Reading a nanobody interface on a pyrin domain-containing protein

The target is a pyrin domain-containing protein from the tegu lizard Salvator merianae, and the sequence used may be just one domain of it. The binding site is a largely helical surface that mixes hydrophobic and charged side chains.

Target sequence: MKAPATWLRLCVSMAPLEEKELEKFTRRLRDLPVQQGSERIPGAQLQRATAGETSGLLLCYYGEDYAVQVAEGTLRAAGCALQADWLRQTNSGLQKLGQ

Starting nanobody: QVQLVESGGGLVQAGGSLRLSCAASGFDFSDAVLHWYRQAPGKEREWVAAIILGDGITHYADSVKGRFTISRDNAKNTVYLQMNSLKPEDTAVYYCNVDIGVSSTRFGNYWGQGTQVTVSA

Residues are numbered sequentially along each chain, not by an antibody scheme. All structures and binding outcomes here are computed, and none is measured. Each mutant is built on the best design so far, called the current lead, and compared with it.

What do S30R, D31V and S104R do together? In the nanobody's CDR1, Ser30 grazes target Leu8, while Asp31 rests against target Lys2 and hydrogen-bonds to the Ala3 backbone. Ser104 in CDR3 brushes target Met1.

Result: The mutant is expected to be a stronger binder and becomes the current lead. The new side chains make only light contact with the target: Arg30 with Leu8, Val31 with Trp7 and Leu8, and Arg104 with Cys60. Elsewhere, binder Ala50 now meets target Val12 and binder Thr58 forms a backbone hydrogen bond to target Trp86, which binder Trp47 no longer packs against. The nanobody may have settled differently, but no single change can take the credit.

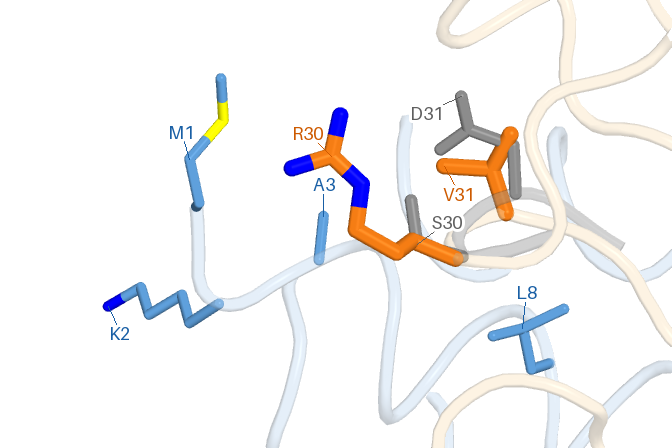
D31V and S30R near target Met1, Lys2, Ala3 and Leu8, with old side chains in gray, new ones in orange and target residues in blue. Dashes in these pictures mark polar contacts in a single prediction; the discussion ignores those that don't recur across predictions.

How does I57F fare? Ile57, in the binder's CDR2, lies against target Trp86.

Result: The change is predicted to weaken binding greatly, and no reliable pose emerges. A rigid ring may be too bulky for the space beside Trp86.

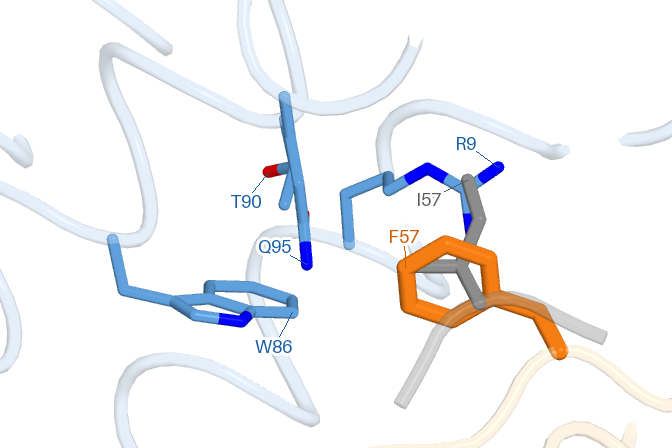
I57F with target Arg9, Trp86, Thr90 and Gln95.

What about I57Y, which replaces the same isoleucine next to target Trp86?

Result: This is computed to be highly unfavorable, again without a dependable pose. Adding a hydroxyl does not rescue the ring, which suggests that size or shape is the obstacle.

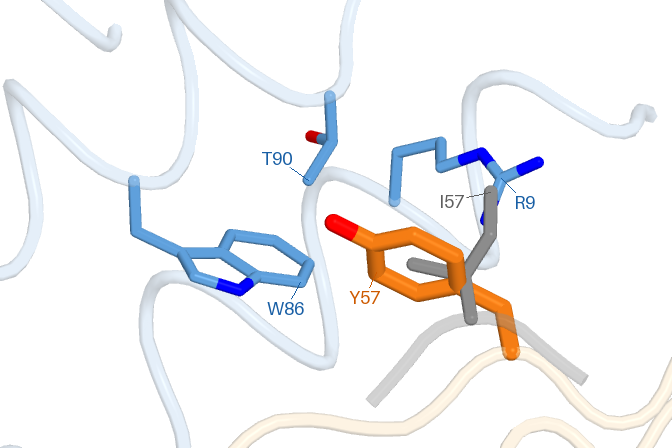
I57Y with target Arg9, Trp86 and Thr90.

What follows from I52M? Binder Ile52, also in CDR2, nestles against target Leu8, Arg9 and Val12.

Result: The mutant is expected to be a much weaker binder and cannot be placed with confidence. Methionine is hydrophobic too, but its long, flexible chain probably matches this patch less well than a compact, branched one.

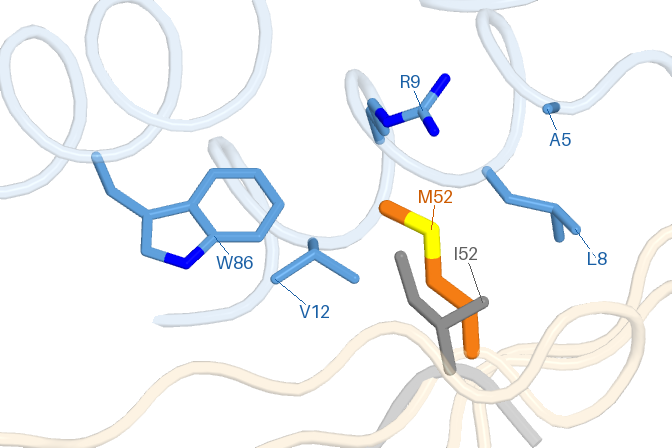
I52M with target Ala5, Leu8, Arg9, Val12 and Trp86.

How do A50M, I52Q and I57S act together? In CDR2, Ala50 contacts target Val12, Ile52 covers target Leu8, Arg9 and Val12, and Ile57 meets target Trp86.

Result: The set is predicted to weaken binding sharply, leaving no trustworthy pose. Two hydrophobic contacts turn polar and a small residue grows, and any of these could be responsible.

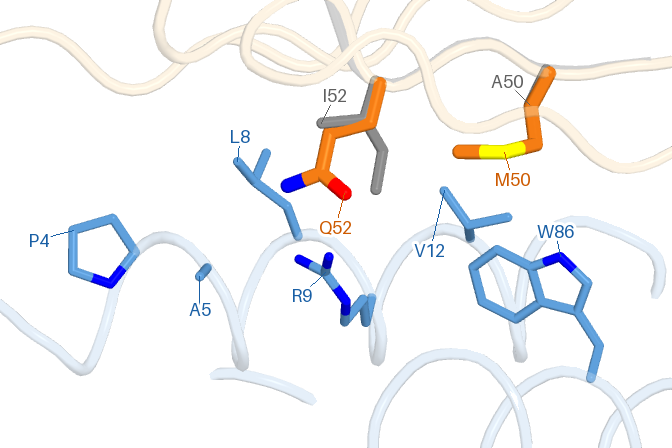
I52Q and A50M laid onto the current lead's pose, with target Pro4, Ala5, Leu8, Arg9, Val12 and Trp86.

What does T58D do? Thr58 in CDR2 makes a backbone hydrogen bond to target Trp86.

Result: The change is computed to be roughly neutral and is not kept. Asp58 makes the same bond, as one would expect when the main chain does the work.

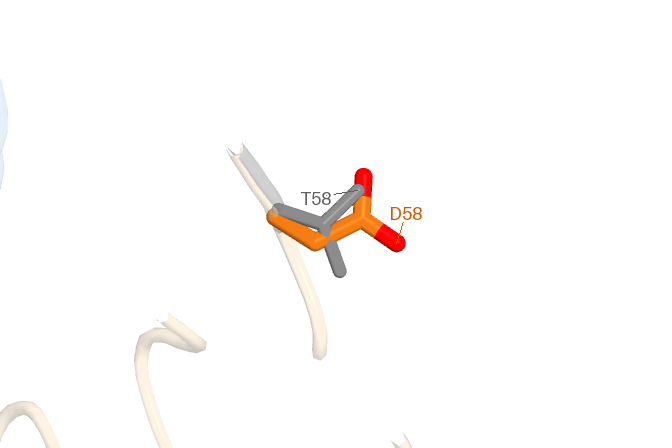
T58D, with no target residue close enough to be drawn.

What is the effect of G101F? Gly101, in the binder's CDR3, only skims target Trp7.

Result: The change is predicted to strengthen binding, and this mutant becomes the current lead. Phe101 packs against target Ala3, Pro4 and Trp7, probably covering hydrophobic surface that glycine leaves bare. Other contacts appear too: binder His35 with target Val12, binder Asp99 with target Trp7, and a salt bridge from binder Arg104 to target Glu64.

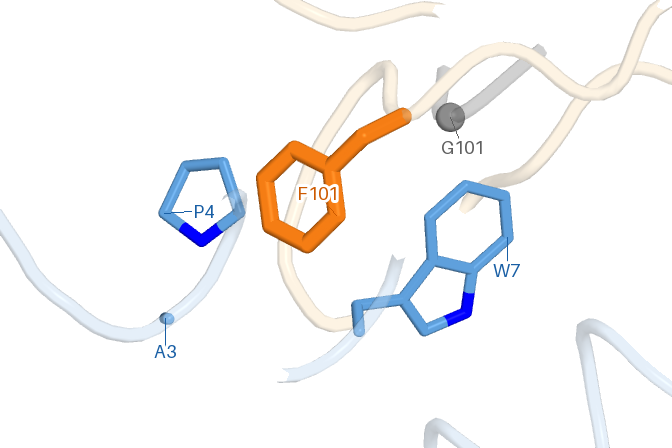
G101F with target Ala3, Pro4 and Trp7.

How do I52V, T58W and F101I fare as a group? Binder Ile52 sits on target Leu8, Arg9 and Val12, binder Thr58 bonds through its backbone to target Trp86, and binder Phe101 covers target Ala3, Pro4 and Trp7.

Result: The combination is computed to be very unfavorable, with no credible pose. Shrinking two packing residues may loosen both loops, though the added tryptophan could also be at fault.

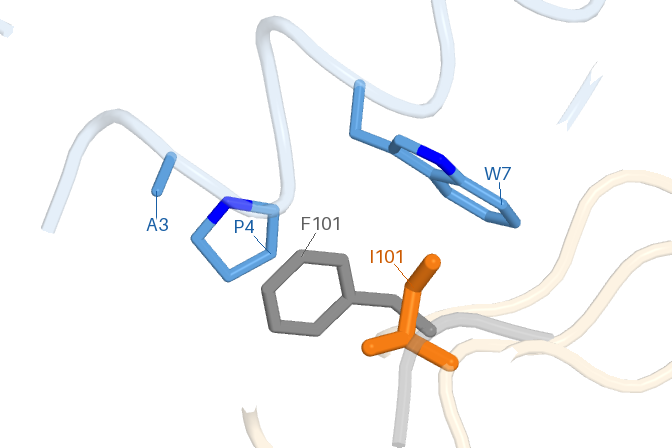
F101I laid onto the current lead's pose, with target Ala3, Pro4 and Trp7.

What happens with A50W? The methyl group of binder Ala50 rests on target Val12.

Result: A far weaker binder is expected, and its position on the target is uncertain. Where alanine already reaches the target, there is probably no room for an indole ring.

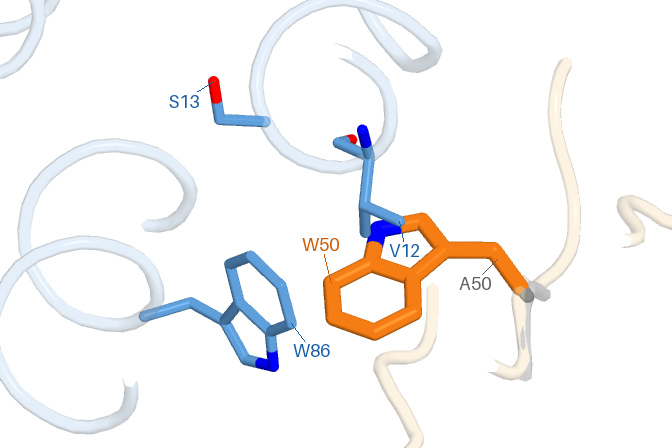
A50W laid onto the current lead's pose, with target Val12, Ser13 and Trp86.

What does F107Y do? Phe107 in CDR3 lies against target Trp7 and Gly56.

Result: Predicted binding is about the same, so the current lead stays. Tyr107 keeps both contacts and also reaches target Glu53. The ring appears to do the work, with the hydroxyl merely tolerated.

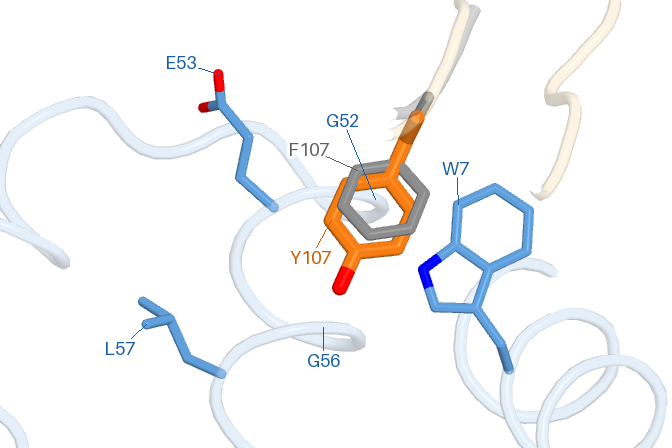
F107Y with target Trp7, Gly52, Glu53, Gly56 and Leu57.

And F107L, replacing the same phenylalanine beside target Trp7 and Gly56?

Result: This change is predicted to weaken binding greatly. Leu107 still meets target Trp7 but trades Gly56 for Gly52. Farther away, binder His35 leaves target Val12, and binder Ile57 and Thr58 lose their hold on target Trp86. A flat ring at 107 may therefore help seat the whole nanobody.

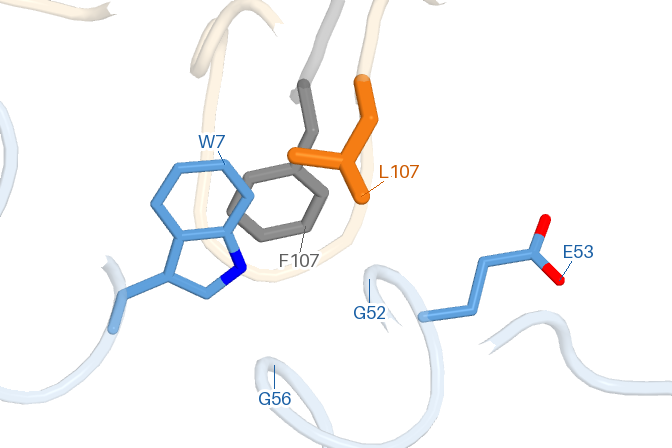
F107L with target Trp7, Gly52, Glu53 and Gly56.

How does I52F compare? Binder Ile52 is in contact with target Leu8, Arg9 and Val12.

Result: It is computed to be strongly unfavorable and yields no reliable pose. As with methionine, hydrophobicity alone is not enough, and the ring likely crowds the target helix.

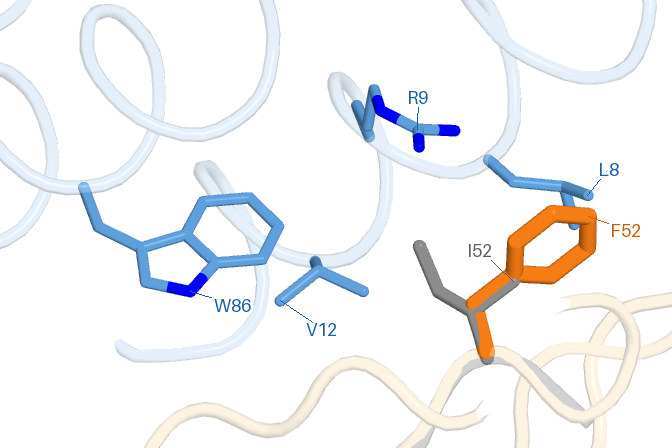
I52F laid onto the current lead's pose, with target Leu8, Arg9, Val12 and Trp86.

What comes of R30G, I52L and I57L? Binder Arg30 grazes target Leu8, while the two CDR2 isoleucines meet target Leu8, Arg9 and Val12 (from 52) and Trp86 (from 57).

Result: The mutant is expected to bind about as well as the current lead and is not adopted. Gly30 has no lasting contact. Leu52 keeps target Leu8 and Arg9 but not Val12, while Leu57 keeps target Trp86 and adds Thr90. Branched side chains of isoleucine's size seem acceptable at both positions, although opposing effects could be cancelling.

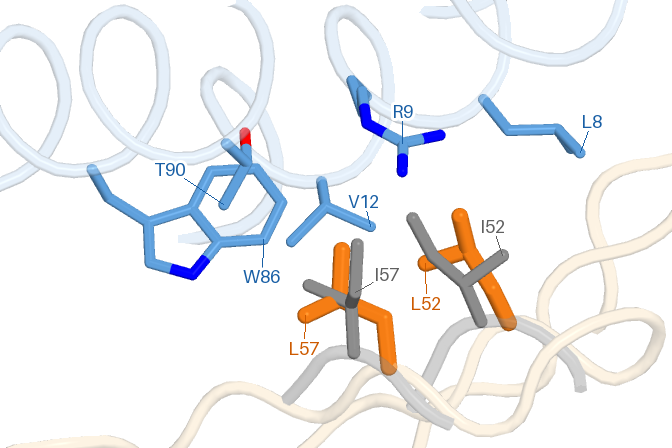
I52L and I57L with target Leu8, Arg9, Val12, Trp86 and Thr90.

What do V31L, I52F and F107L do in combination? Binder Val31 brushes target Pro4 and Leu8, binder Ile52 covers target Leu8, Arg9 and Val12, and binder Phe107 meets target Trp7 and Gly56.

Result: The mutant is expected to be a much weaker binder, with no convincing pose. I52F and F107L are each damaging alone, so little can be learned about V31L.

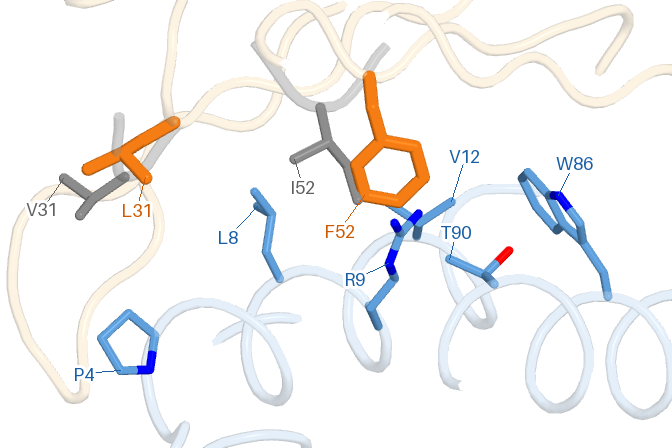
I52F and V31L with target Pro4, Leu8, Arg9, Val12, Trp86 and Thr90.

How do V33A, I100L and F101P fare? Val33 in CDR1 presses on target Leu8 and Val12. In CDR3, Ile100 skims target Trp7, and Phe101 covers target Ala3, Pro4 and Trp7.

Result: Together they are predicted to weaken binding. Ala33 and Leu100 touch the target only lightly, and Pro101 keeps just target Trp7. Binder Ile57 gains target Thr90, but binder Arg104 loses its salt bridge to target Glu64. Removing the ring at 101 is a plausible cause, though it is not isolated here.

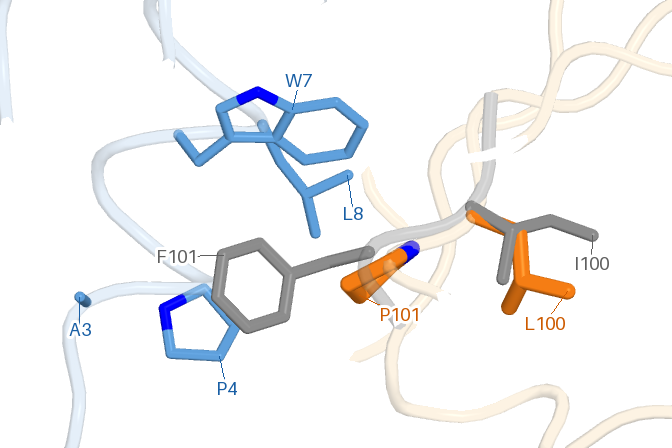
F101P and I100L with target Ala3, Pro4, Trp7 and Leu8.

What does V33A do alone? Binder Val33 sits against target Leu8 and Val12.

Result: The change is computed to be favorable, and the mutant becomes the current lead. Ala33 only grazes those two residues, so its own contacts do not explain the gain. Perhaps the smaller side chain lets its neighbors settle closer. The previous mutant's loss thus probably stems from its CDR3 changes.

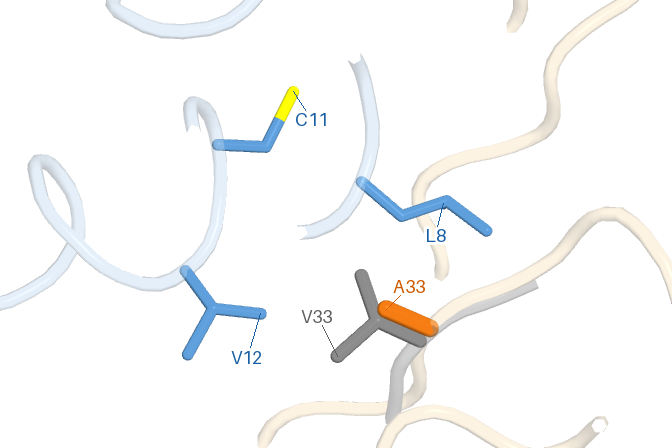
V33A with target Leu8, Cys11 and Val12.

What is the effect of I52G? Binder Ile52 still rests on target Leu8, Arg9 and Val12.

Result: Binding is predicted to weaken severely, and no dependable pose remains. Deleting the side chain likely leaves a gap over this patch and may make CDR2 floppier.

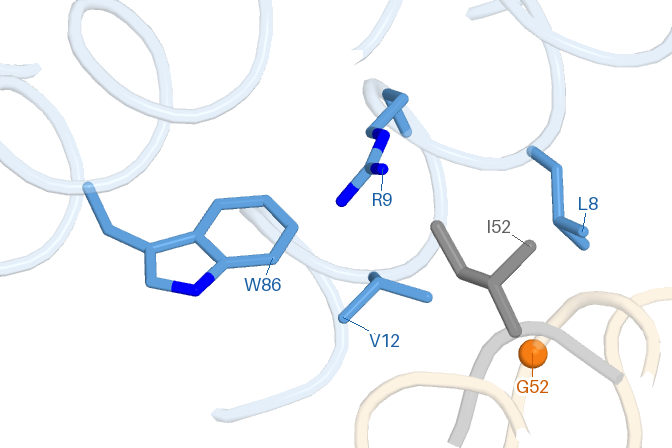
I52G with target Leu8, Arg9, Val12 and Trp86.

What follows from V31D, I57T and F101R? Binder Val31 now packs against target Pro4, binder Ile57 spans target Trp86, Thr90 and Leu94, and binder Phe101 covers target Ala3, Pro4 and Trp7.

Result: The mutant is expected to be a weaker binder. Asp31 only brushes target Pro4 and Leu8. Thr57 gains a hydrogen bond to target Arg9 but gives up Leu94, Arg101 keeps only target Trp7, and the salt bridge from binder Arg104 to target Glu64 disappears. One new hydrogen bond apparently cannot repay these losses, though the blame cannot be divided among the changes.

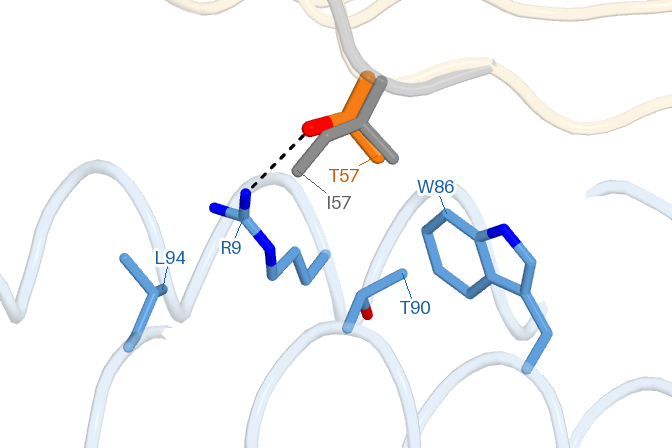
I57T with target Arg9, Trp86, Thr90 and Leu94.

How do V31A, F107W and G108E act together? Binder Val31 contacts target Pro4. In CDR3, Phe107 lies on target Trp7 and Gly56, and Gly108 grazes Trp7.

Result: The set is computed to be about neutral and is not kept. Ala31 just touches target Leu8, and Glu108 makes no steady contact. Trp107 meets target Trp7, Glu53 and Gly56 as tyrosine does, consistent with a preference for aromatic rings here.

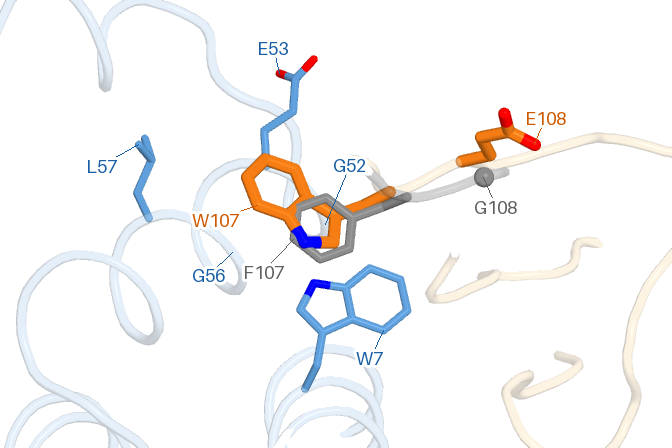
F107W and G108E with target Trp7, Gly52, Glu53, Gly56 and Leu57.

The best design overall carries S30R, D31V, V33A, G101F and S104R. It is expected to be a much stronger binder than the starting nanobody, and its interface is predicted with confidence.

Final nanobody: QVQLVESGGGLVQAGGSLRLSCAASGFDFRVAALHWYRQAPGKEREWVAAIILGDGITHYADSVKGRFTISRDNAKNTVYLQMNSLKPEDTAVYYCNVDIFVSRTRFGNYWGQGTQVTVSA

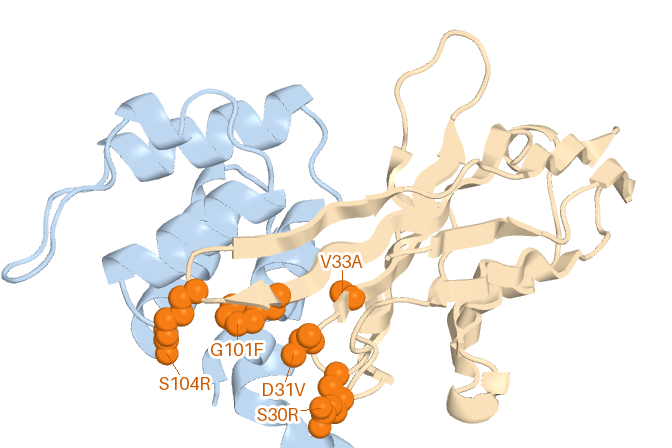
The whole final complex, with the target in pale blue, the binder in pale orange and side chains that differ from the start as orange spheres.

The predictions favor a binder that covers the target's hydrophobic patches with side chains of closely matched shape. Around target Trp7, they favor two aromatic rings from CDR3: phenylalanine at 101, which also covers target Ala3 and Pro4, and phenylalanine, tyrosine or probably tryptophan at 107. Over target Leu8, Arg9 and Val12, they favor isoleucine or perhaps leucine at binder position 52, with small alanines nearby at 33 and 50. Against target Trp86, position 57 likewise suits a medium, branched aliphatic side chain, while 58 contributes through its backbone.

The final model also has salt bridges from binder Asp55 to target Arg9 and from binder Arg104 to target Glu64, and binder Glu44 lies near the like charges of target Glu18 and Glu19, but none of these is tested alone. The predictions argue against tryptophan at binder position 50, methionine, phenylalanine or glycine at 52, aromatic rings at 57, and leucine at 107. Every mutant that gives up the ring at 101 also does worse, though always alongside other changes.